# Redesigning a minibinder against a DUF6879 protein

The target was a DUF6879 domain-containing protein from Nocardiopsaceae.

Target sequence: MPVLESSDFGTLFRNATSSVFRLETLPVYNPVSEADKLRAYLAGEPCPKDREPTPYMKRVAEQTSRGIDYSRVHVFTGPPTDYLRYEMEWGYAYNSRCGDRVFLLDTAERPRPEGLIDEDFWIFDDTDVVLMHYRDDGEFLHPELLSAPDLAHYRAQRDLALANAVGFTEYWEAHPEYHRS

Starting binder: MKKQTIDEFYELLNKKPKSFDEFLDIFVDYLIANGAKDEEEAEELLDNVGPDWFMDDDDIKKLLEKFKKKR

Backbone model:
């Protein structure tokens, strides 16, 4: 069987059989790549995802319909910035409707759990761990598939984050003041 | 003909594109270097770089339009 190369990130999503988890710890992602969309969001424009789902949304909808568990936790300190409101309203709201279980850990409302790391990562099928590397400004650089991950550590990090987070829909409904309109 | 590996693609991203247009050009160069013949092959190759959660359908259309012009 061929060994999956560390740079073949898309194959990990295609080959997932049971679960996909993501921890997000940054206050902004891809500010250069997403600048125009953030501007459109703040200008009150309609979300393009209302016309057609993204490739990611299509994949997640298909995989979750087969029972694959997608989840993520985004750790931040509220009140959310303009970027975070954009991510919630134009991102998480749409992902949640596709079967992605989105959770938020707002550390202004709940204490940050002791020992929760400040690193972005994915776990695929409880076994493959990918670290996500970003510039200081949040622009994505590259993934890194760990060759010998400390699985107990990363599984514990996922469990800790999930145990302390709130579902996106609950959080968003509790905070109408963060909605654009 | 030498194909571009996914590692080489990520190395280009690390060069800090200065605009969304330059960002898309990196993807287009990956598609051309790997010999995509049409949009279907282009989309299959794009899937290898992982989720494009920062790209919506309009972004993909723009990328594919740039690909068609350059190939």
């Amino acid at each position: 069987m061929p060994v999956l190369e560390s740079s073949d990130f898309g194959t990990l999503f295609r080959n997932a059989t049971s679960s996909v988890f993501r921890l997000e710890t940054l206050p902004v992602y891809n500010p250069v790549s997403e600048a125009d969309k953030l501007r459109a969001y703040l200008a009150g424009e309609p979300c393009p995802k209302d016309r057609e789902p993204t490739p990611y949304m299509k994949r997640v909808a298909e995989q979750t319909s087969r029972g694959i568990d997608y989840s993520r936790v985004h750790v931040f300190t509220g009140p959310p910035t303009d970027y975070l409101r954009y991510e919630m309203e134009w991102g998480y709201a749409y992902n949640s409707r596709c079967g992605d279980r989105v959770f938020l850990l707002d550390t202004a409302e709940r204490p940050r759990p002791e020992g929760l790391i400040d690193e972005d990562f994915w776990i695929f099928d409880d076994t493959d761990v990918v670290l996500m590397h970003y510039r200081d400004d949040g622009e994505f650089l590259h993934p890194e598939l760990l060759s010998a991950p400390d699985l107990a550590h990363y599984r514990a990090q996922r469990d800790l984050a999930l145990a302390n987070a709130v579902g996106f829909t609950e959080y968003w409904e509790a905070h109408p003041e963060y909605h654009r309109s | 003909m030498k194909k571009q590996t996914i590692d080489e693609f990520y190395e280009l991203l690390n060069k800090k594109p200065k605009s969304f247009d330059e960002f898309l050009d990196i993807f287009v160069d990956y598609l051309i270097a790997n010999g995509a013949k049409d949009e279907e092959e282009a989309e299959e190759l794009l899937d290898n770089v992982g989720p494009d959660w920062f790209m919506d359908d309009d972004d993909i259309k723009k990328l594919l339009e740039k690909f068609k012009k350059k190939r």

Every structure and every effect on binding described here was predicted by computer, not measured.

## The central loop and helix 3

We begin with Leu12→Ala and Phe54→Arg in the binder. Leu12, in helix 1, had no lasting contact with the target. Phe54, in the central loop between helices 3 and 4, lay against target Glu34 and made a backbone hydrogen bond to Lys37. For this variant, predicted affinity improved greatly, and it became the parent for the next trial.

The binder shifted, and Arg54 formed salt bridges with target Glu34 and Glu87, hydrogen-bonded to Tyr83 and Ser33, and packed against Pro31. Ala12 stayed out of contact. A long, positive side chain suits such an acidic patch, so arginine was the likelier contributor, though the edits were not separated.

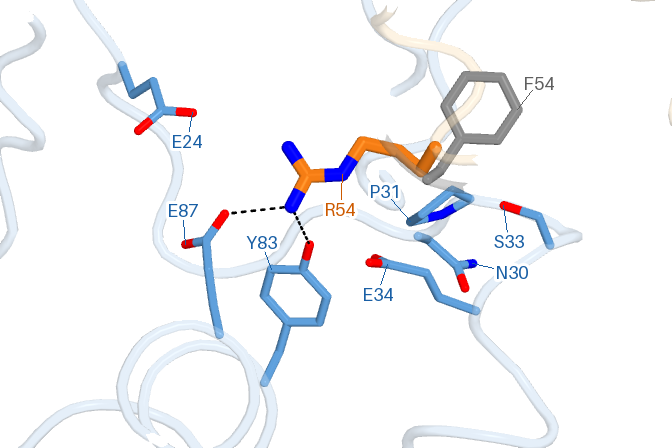
Phe54→Arg near target Glu34, Tyr83 and Glu87, with the old side chain gray, the new one orange and target residues blue. Each close-up shows one of several predicted models, with close polar atoms joined by dashes; some don't hold up in repeat predictions, and the text doesn't count them.

Next came Ser19→Thr and Asn48→Gly. Ser19, just before helix 2, grazed target Val32. Asn48, in helix 3, hydrogen-bonded to target Arg14 and, backbone to backbone, to Gly10. The computed verdict was favorable, and both edits entered the parent.

Gly48 kept only the backbone bond, Thr19 still grazed Val32, and binder Lys18 gained contacts with target Val32 and Glu139. Perhaps glycine eased a close approach of the two backbones.

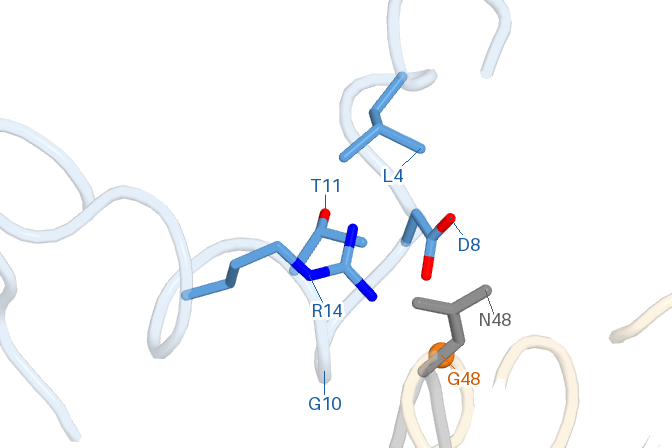
Asn48→Gly beside target Gly10, Thr11 and Arg14.

Trial three paired Thr19→Val with Glu44→Gln. Thr19 brushed target Val32, and Glu44, in helix 3, brushed target Arg14. When the pair was modeled, the complex was strongly destabilized, and the parent stood.

No reliable binding arrangement emerged. The edits removed a hydroxyl that might cap helix 2 and a charge near an arginine, but such light contacts hardly explain the loss.

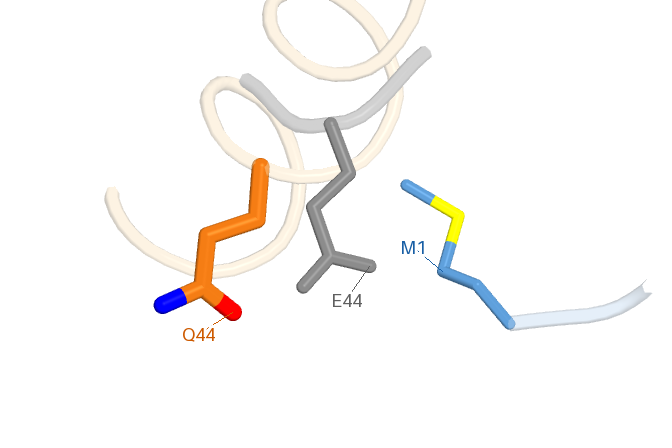
Glu44→Gln near target Met1, with the variant laid onto the parent's pose.

## Around helices 1 and 2

Then we had Lys16→Tyr and Phe20→Trp. Lys16, in the loop after helix 1, rested against target Arg135 and formed a salt bridge with Asp137. Phe20, in helix 2, covered target Val32 and Ser33. The predicted outcome was a large loss of affinity, and neither edit was kept.

Tyr16 made no steady contact, Trp20 retained only Ser33, and binder Lys18 lost its partners. The missing charge, the bulkier ring, or both could have loosened this edge.

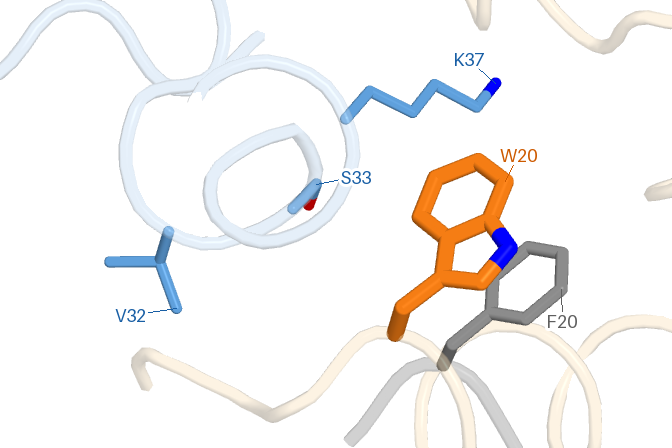
Phe20→Trp beside target Val32, Ser33 and Lys37.

Tyr10→His came with Asp59→Glu. Tyr10, in helix 1, packed against target His142 and Pro143, while Asp59, in helix 4, paired with target Lys37. Introduced into the parent, these edits were a setback for predicted binding and were dropped.

Both new residues kept those contacts, so the cause was unclear. Elsewhere, binder Asp52 lost its hydrogen bond to target Trp122.

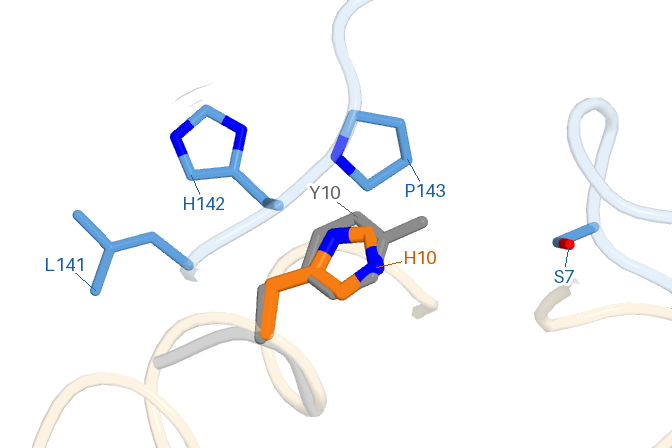
Tyr10→His beside target Leu141, His142 and Pro143.

## In and beside the central loop

Trial six made Asp52→Tyr and Trp53→Ile. Asp52 formed a salt bridge with target Arg22, hydrogen-bonded to Trp122, and packed against Met132 and Phe140. Trp53 also lay on Phe140, with a backbone hydrogen bond to target Ser33. Predicted affinity declined steeply, so the parent stayed.

Neither replacement held a steady contact. Tyrosine probably could not stand in for a compact carboxylate, and isoleucine offered no broad ring to Phe140.

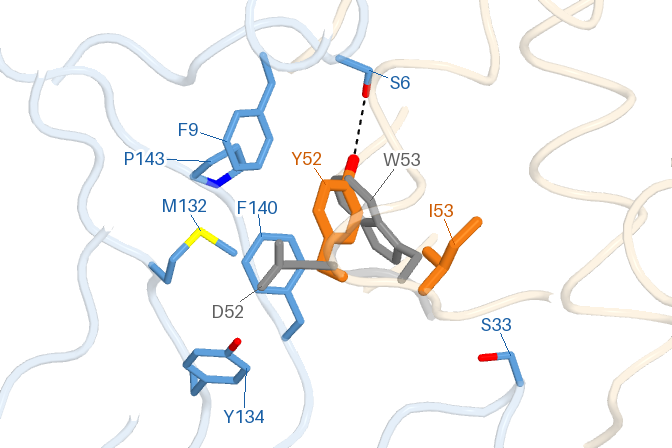
Asp52→Tyr and Trp53→Ile near target Phe9, Met132 and Phe140.

Arg54→Gln was tried with Asp57→Glu. In the parent, Arg54 bridged target Glu24, Glu34 and Glu87. Asp57, in helix 4, paired with target Lys58 while sitting near the like-charged Glu52. The modeled effect on binding was unfavorable, and the pair was set aside.

Glu57 preserved its contacts and added target Pro55, whereas Gln54 merely packed against Glu34. The vanished salt bridges again suggested that this patch favors positive charge.

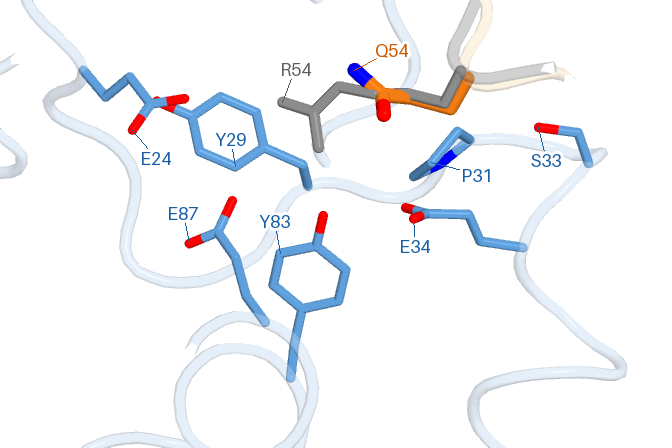
Arg54→Gln among target Glu24, Glu34, Tyr83 and Glu87.

Now consider Ile26→Val and Gly48→Asn. Ile26, in helix 2, had no regular target partner, and Gly48 bonded to the backbone of target Gly10. In the model, the complex was destabilized, and the parent was retained.

Asn48 recovered its hydrogen bond to target Arg14, but binder Asn14, Lys18 and Asp52 each lost a contact. That fit a preference for glycine, although Val26, still away from the target, may have weakened the binder's own packing.

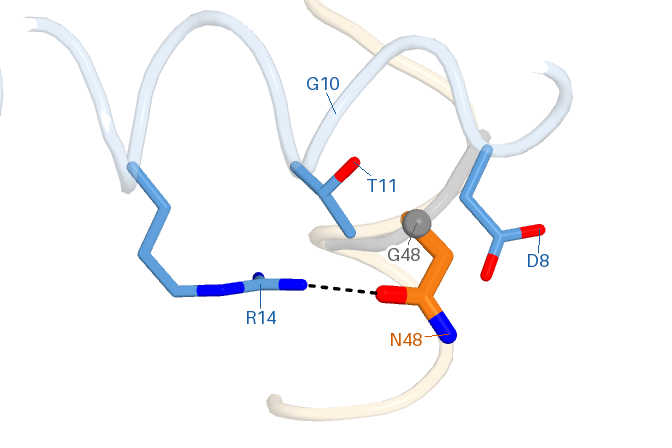
Gly48→Asn beside target Gly10, Thr11 and Arg14.

Trial nine combined Gly50→Phe with Asp52→Ala. Gly50 skimmed target Phe9 and Gly10, and Asp52 engaged target Arg22 and Trp122. The prediction was a large loss of affinity, leaving the parent unchanged.

Neither new residue kept a steady contact. Alanine, like tyrosine earlier, lacked the charge to pair with Arg22, and phenylalanine may have crowded the turn.

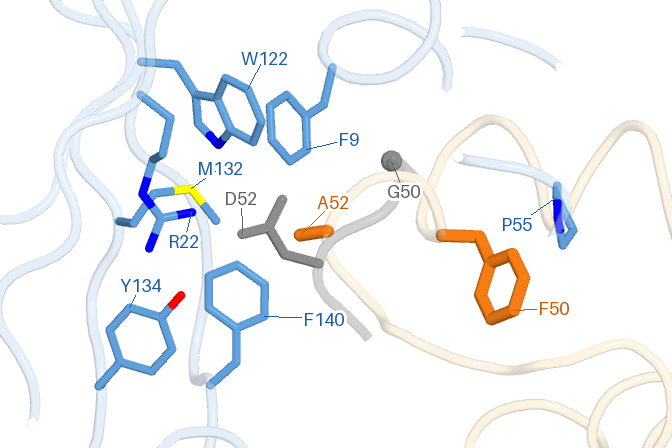
Gly50→Phe and Asp52→Ala near target Phe9, Arg22 and Trp122.

## Helix 1 and the neighboring loops

The next edits were Asn14→Arg and Pro17→Gly. Asn14, in helix 1, packed against target Leu141 and made a backbone hydrogen bond to Arg135. Pro17, in the following loop, had no lasting target contact. Together they were an improvement for predicted binding, and this variant became the parent.

Binder Arg14 kept both contacts and added a hydrogen bond to target His142. In helix 3, Glu41 reached target Met1 and Pro2, and Glu44 paired with the target's own Arg14. Arginine's reach may have helped, as may a more flexible loop at Gly17, which remained out of contact.

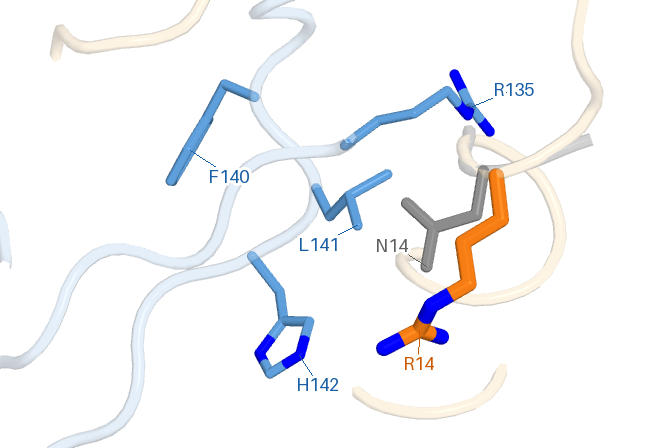
Asn14→Arg beside target Arg135, Leu141 and His142.

We turn to Ile6→Lys and Trp53→Tyr. Ile6, in helix 1, had no steady partner, while Trp53 lay on target Phe140 and bonded to Ser33. Computed affinity declined sharply, and both edits were discarded.

Lys6 gained a salt bridge with target Asp8 and a hydrogen bond to Ser7, and Tyr53 kept tryptophan's partners. Yet helix 3 lost contact with target Met1, Pro2 and Leu4. The smaller ring may have supported the loop less well, but the local contacts did not explain the drop.

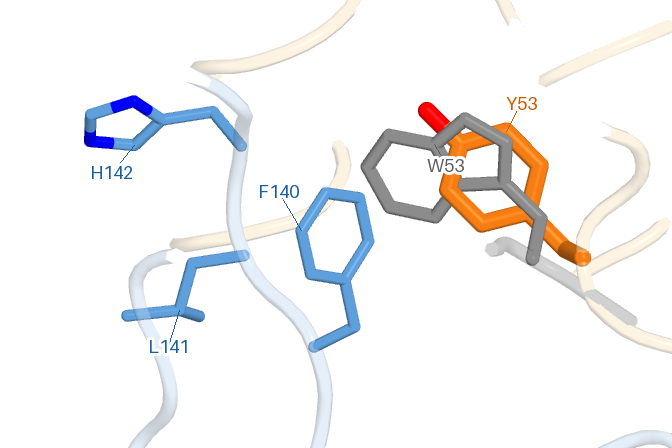
Trp53→Tyr near target Phe140, Leu141 and His142.

## From the central loop into helix 4

Trial twelve joined Pro51→Ile to Asp57→Ser. Pro51 nestled against target Phe9, Phe13 and Tyr56, and Asp57 paired with target Lys58. The computed call was strongly unfavorable, and the parent remained.

The binder shifted, leaving both new residues without steady contacts. Proline's compact, rigid ring probably both fitted the aromatic patch and shaped the loop.

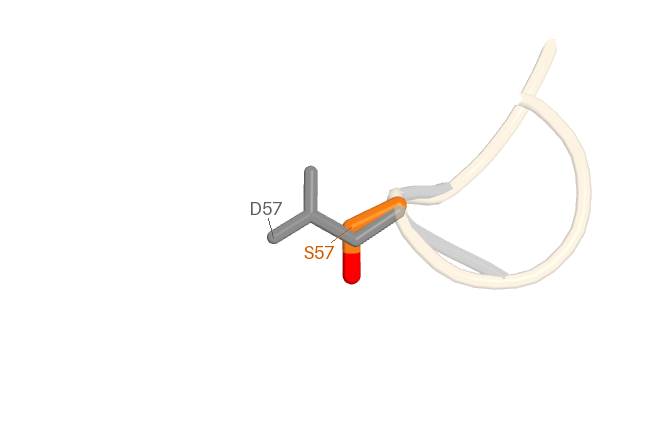
Asp57→Ser, with the old binder laid onto the new pose and no target residue close enough to draw.

Ile6→Lys and Asp57→Ser were then combined, replacing a residue without steady contacts and the partner of target Lys58. The modeled complex was destabilized, and the variant was not adopted.

Lys6 only grazed target Glu5 and Asp8. Ser57 hydrogen-bonded to the backbone of target Glu52, but the Lys58 salt bridge was gone, a plausible cost. This loss was milder than in the previous two trials, pointing to Trp53→Tyr and Pro51→Ile as the costlier edits there.

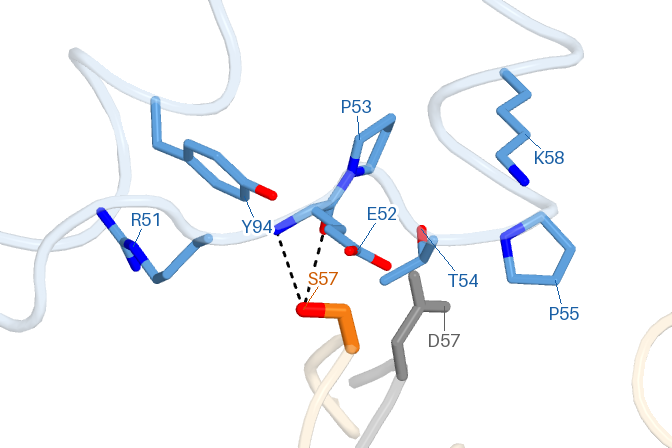
Asp57→Ser near target Glu52, Pro55 and Lys58.

Pro51→Ile was also paired with Trp53→Tyr, changing the residues that lay against target Phe9, Phe13 and Tyr56 and against Phe140. The predicted result was a large loss of affinity, and the parent stood.

The binder moved again. Ile51 made no steady contact, and Tyr53 touched target Phe9 and Phe140 but lost the bond to Ser33. As before, isoleucine seemed unable to seat the loop.

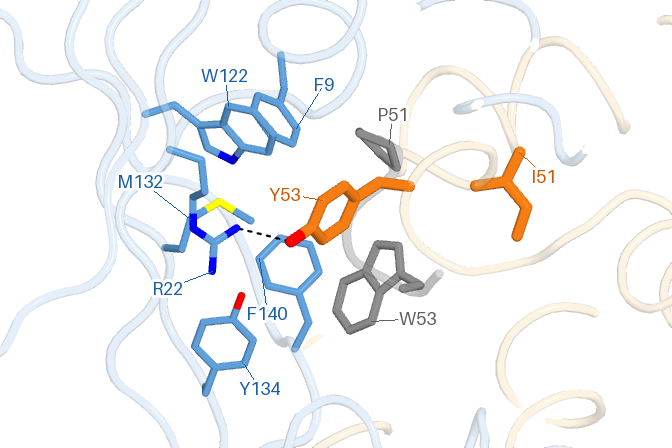
Pro51→Ile and Trp53→Tyr near target Phe9, Trp122 and Phe140, with the old binder laid onto the new pose.

## The central loop and helices 1 and 2

Trial fifteen introduced Glu11→Lys and Gly50→Met. Glu11, in helix 1, had no regular target contact, and Gly50 lightly touched target Phe9 and Gly10. These edits were a major setback for predicted binding and were not carried forward.

The binder shifted, and neither new side chain found a partner. Like the phenylalanine trial, this suggested little room at position 50, though the charge reversal may have contributed.

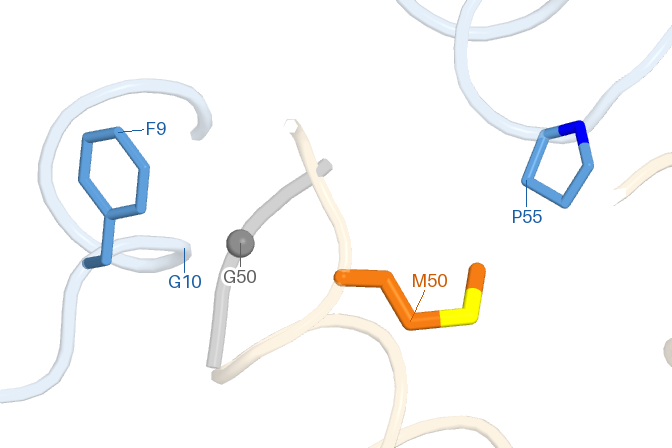
Gly50→Met near target Phe9, Gly10 and Pro55.

Phe20→Leu and Phe23→Met both changed helix 2, where the rings packed against target Val32, with Phe20 also covering Ser33. Predicted affinity declined greatly, and the parent was kept.

The model could not place the binder with confidence. Smaller, more flexible side chains may have covered Val32 poorly or weakened the binder's fold.

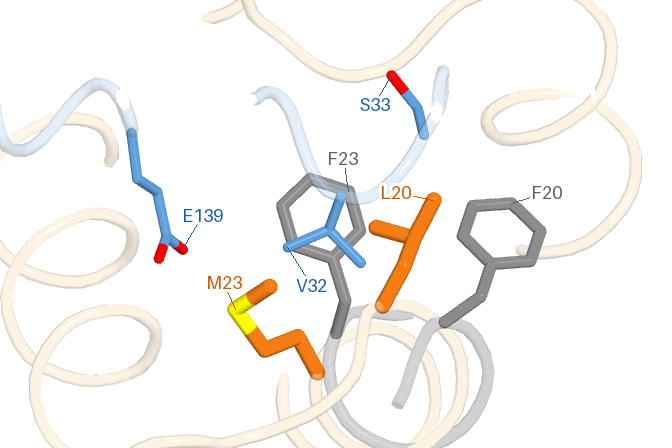
Phe20→Leu and Phe23→Met near target Val32, Ser33 and Glu139, with the variant laid onto the parent's pose.

## What this target wants from a binder

The best design came from trial ten and carried Leu12→Ala, Asn14→Arg, Pro17→Gly, Ser19→Thr, Asn48→Gly and Phe54→Arg. Its interface was confidently modeled, and its predicted binding was far better than the starting binder's.

Final binder: MKKQTIDEFYEALRKKGKTFDEFLDIFVDYLIANGAKDEEEAEELLDGVGPDWRMDDDDIKKLLEKFKKKR

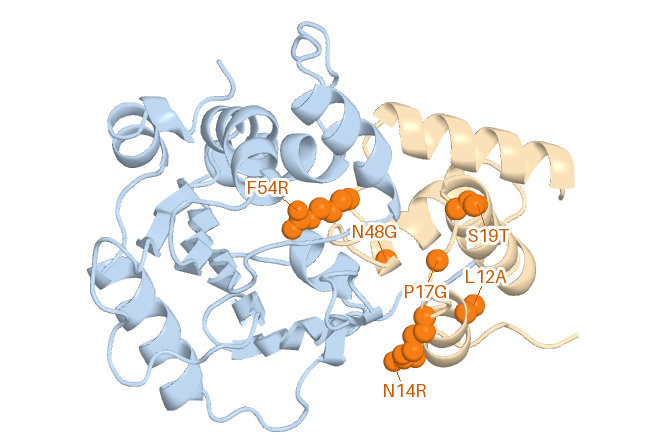
The final complex, with the target pale blue, the binder pale orange and side chains that differ from the start as orange spheres.

Edits always came in pairs, so preferences at single positions remain inferences. The predictions favored a central loop with glycine at 50, proline at 51 against target Phe9, Phe13 and Tyr56, aspartate at 52 for Arg22 and Trp122, tryptophan at 53 on Phe140, and arginine at 54 among Glu24, Glu34 and Glu87.

Around that loop, they favored binder Tyr10 and Arg14 along target residues 141 to 143, and Phe20 and Phe23 over target Val32. They also favored Gly48 against target Gly10, and acidic binder residues at 44, 57 and 59 facing target Arg14, Lys58 and Lys37, respectively.

They argued against adding bulk at binder position 50, removing the charges at 52 and 54, or swapping the interface rings, even for similar ones. They also warned against trusting a new hydrogen bond or salt bridge on its own, since several variants gained one while predicted binding fell.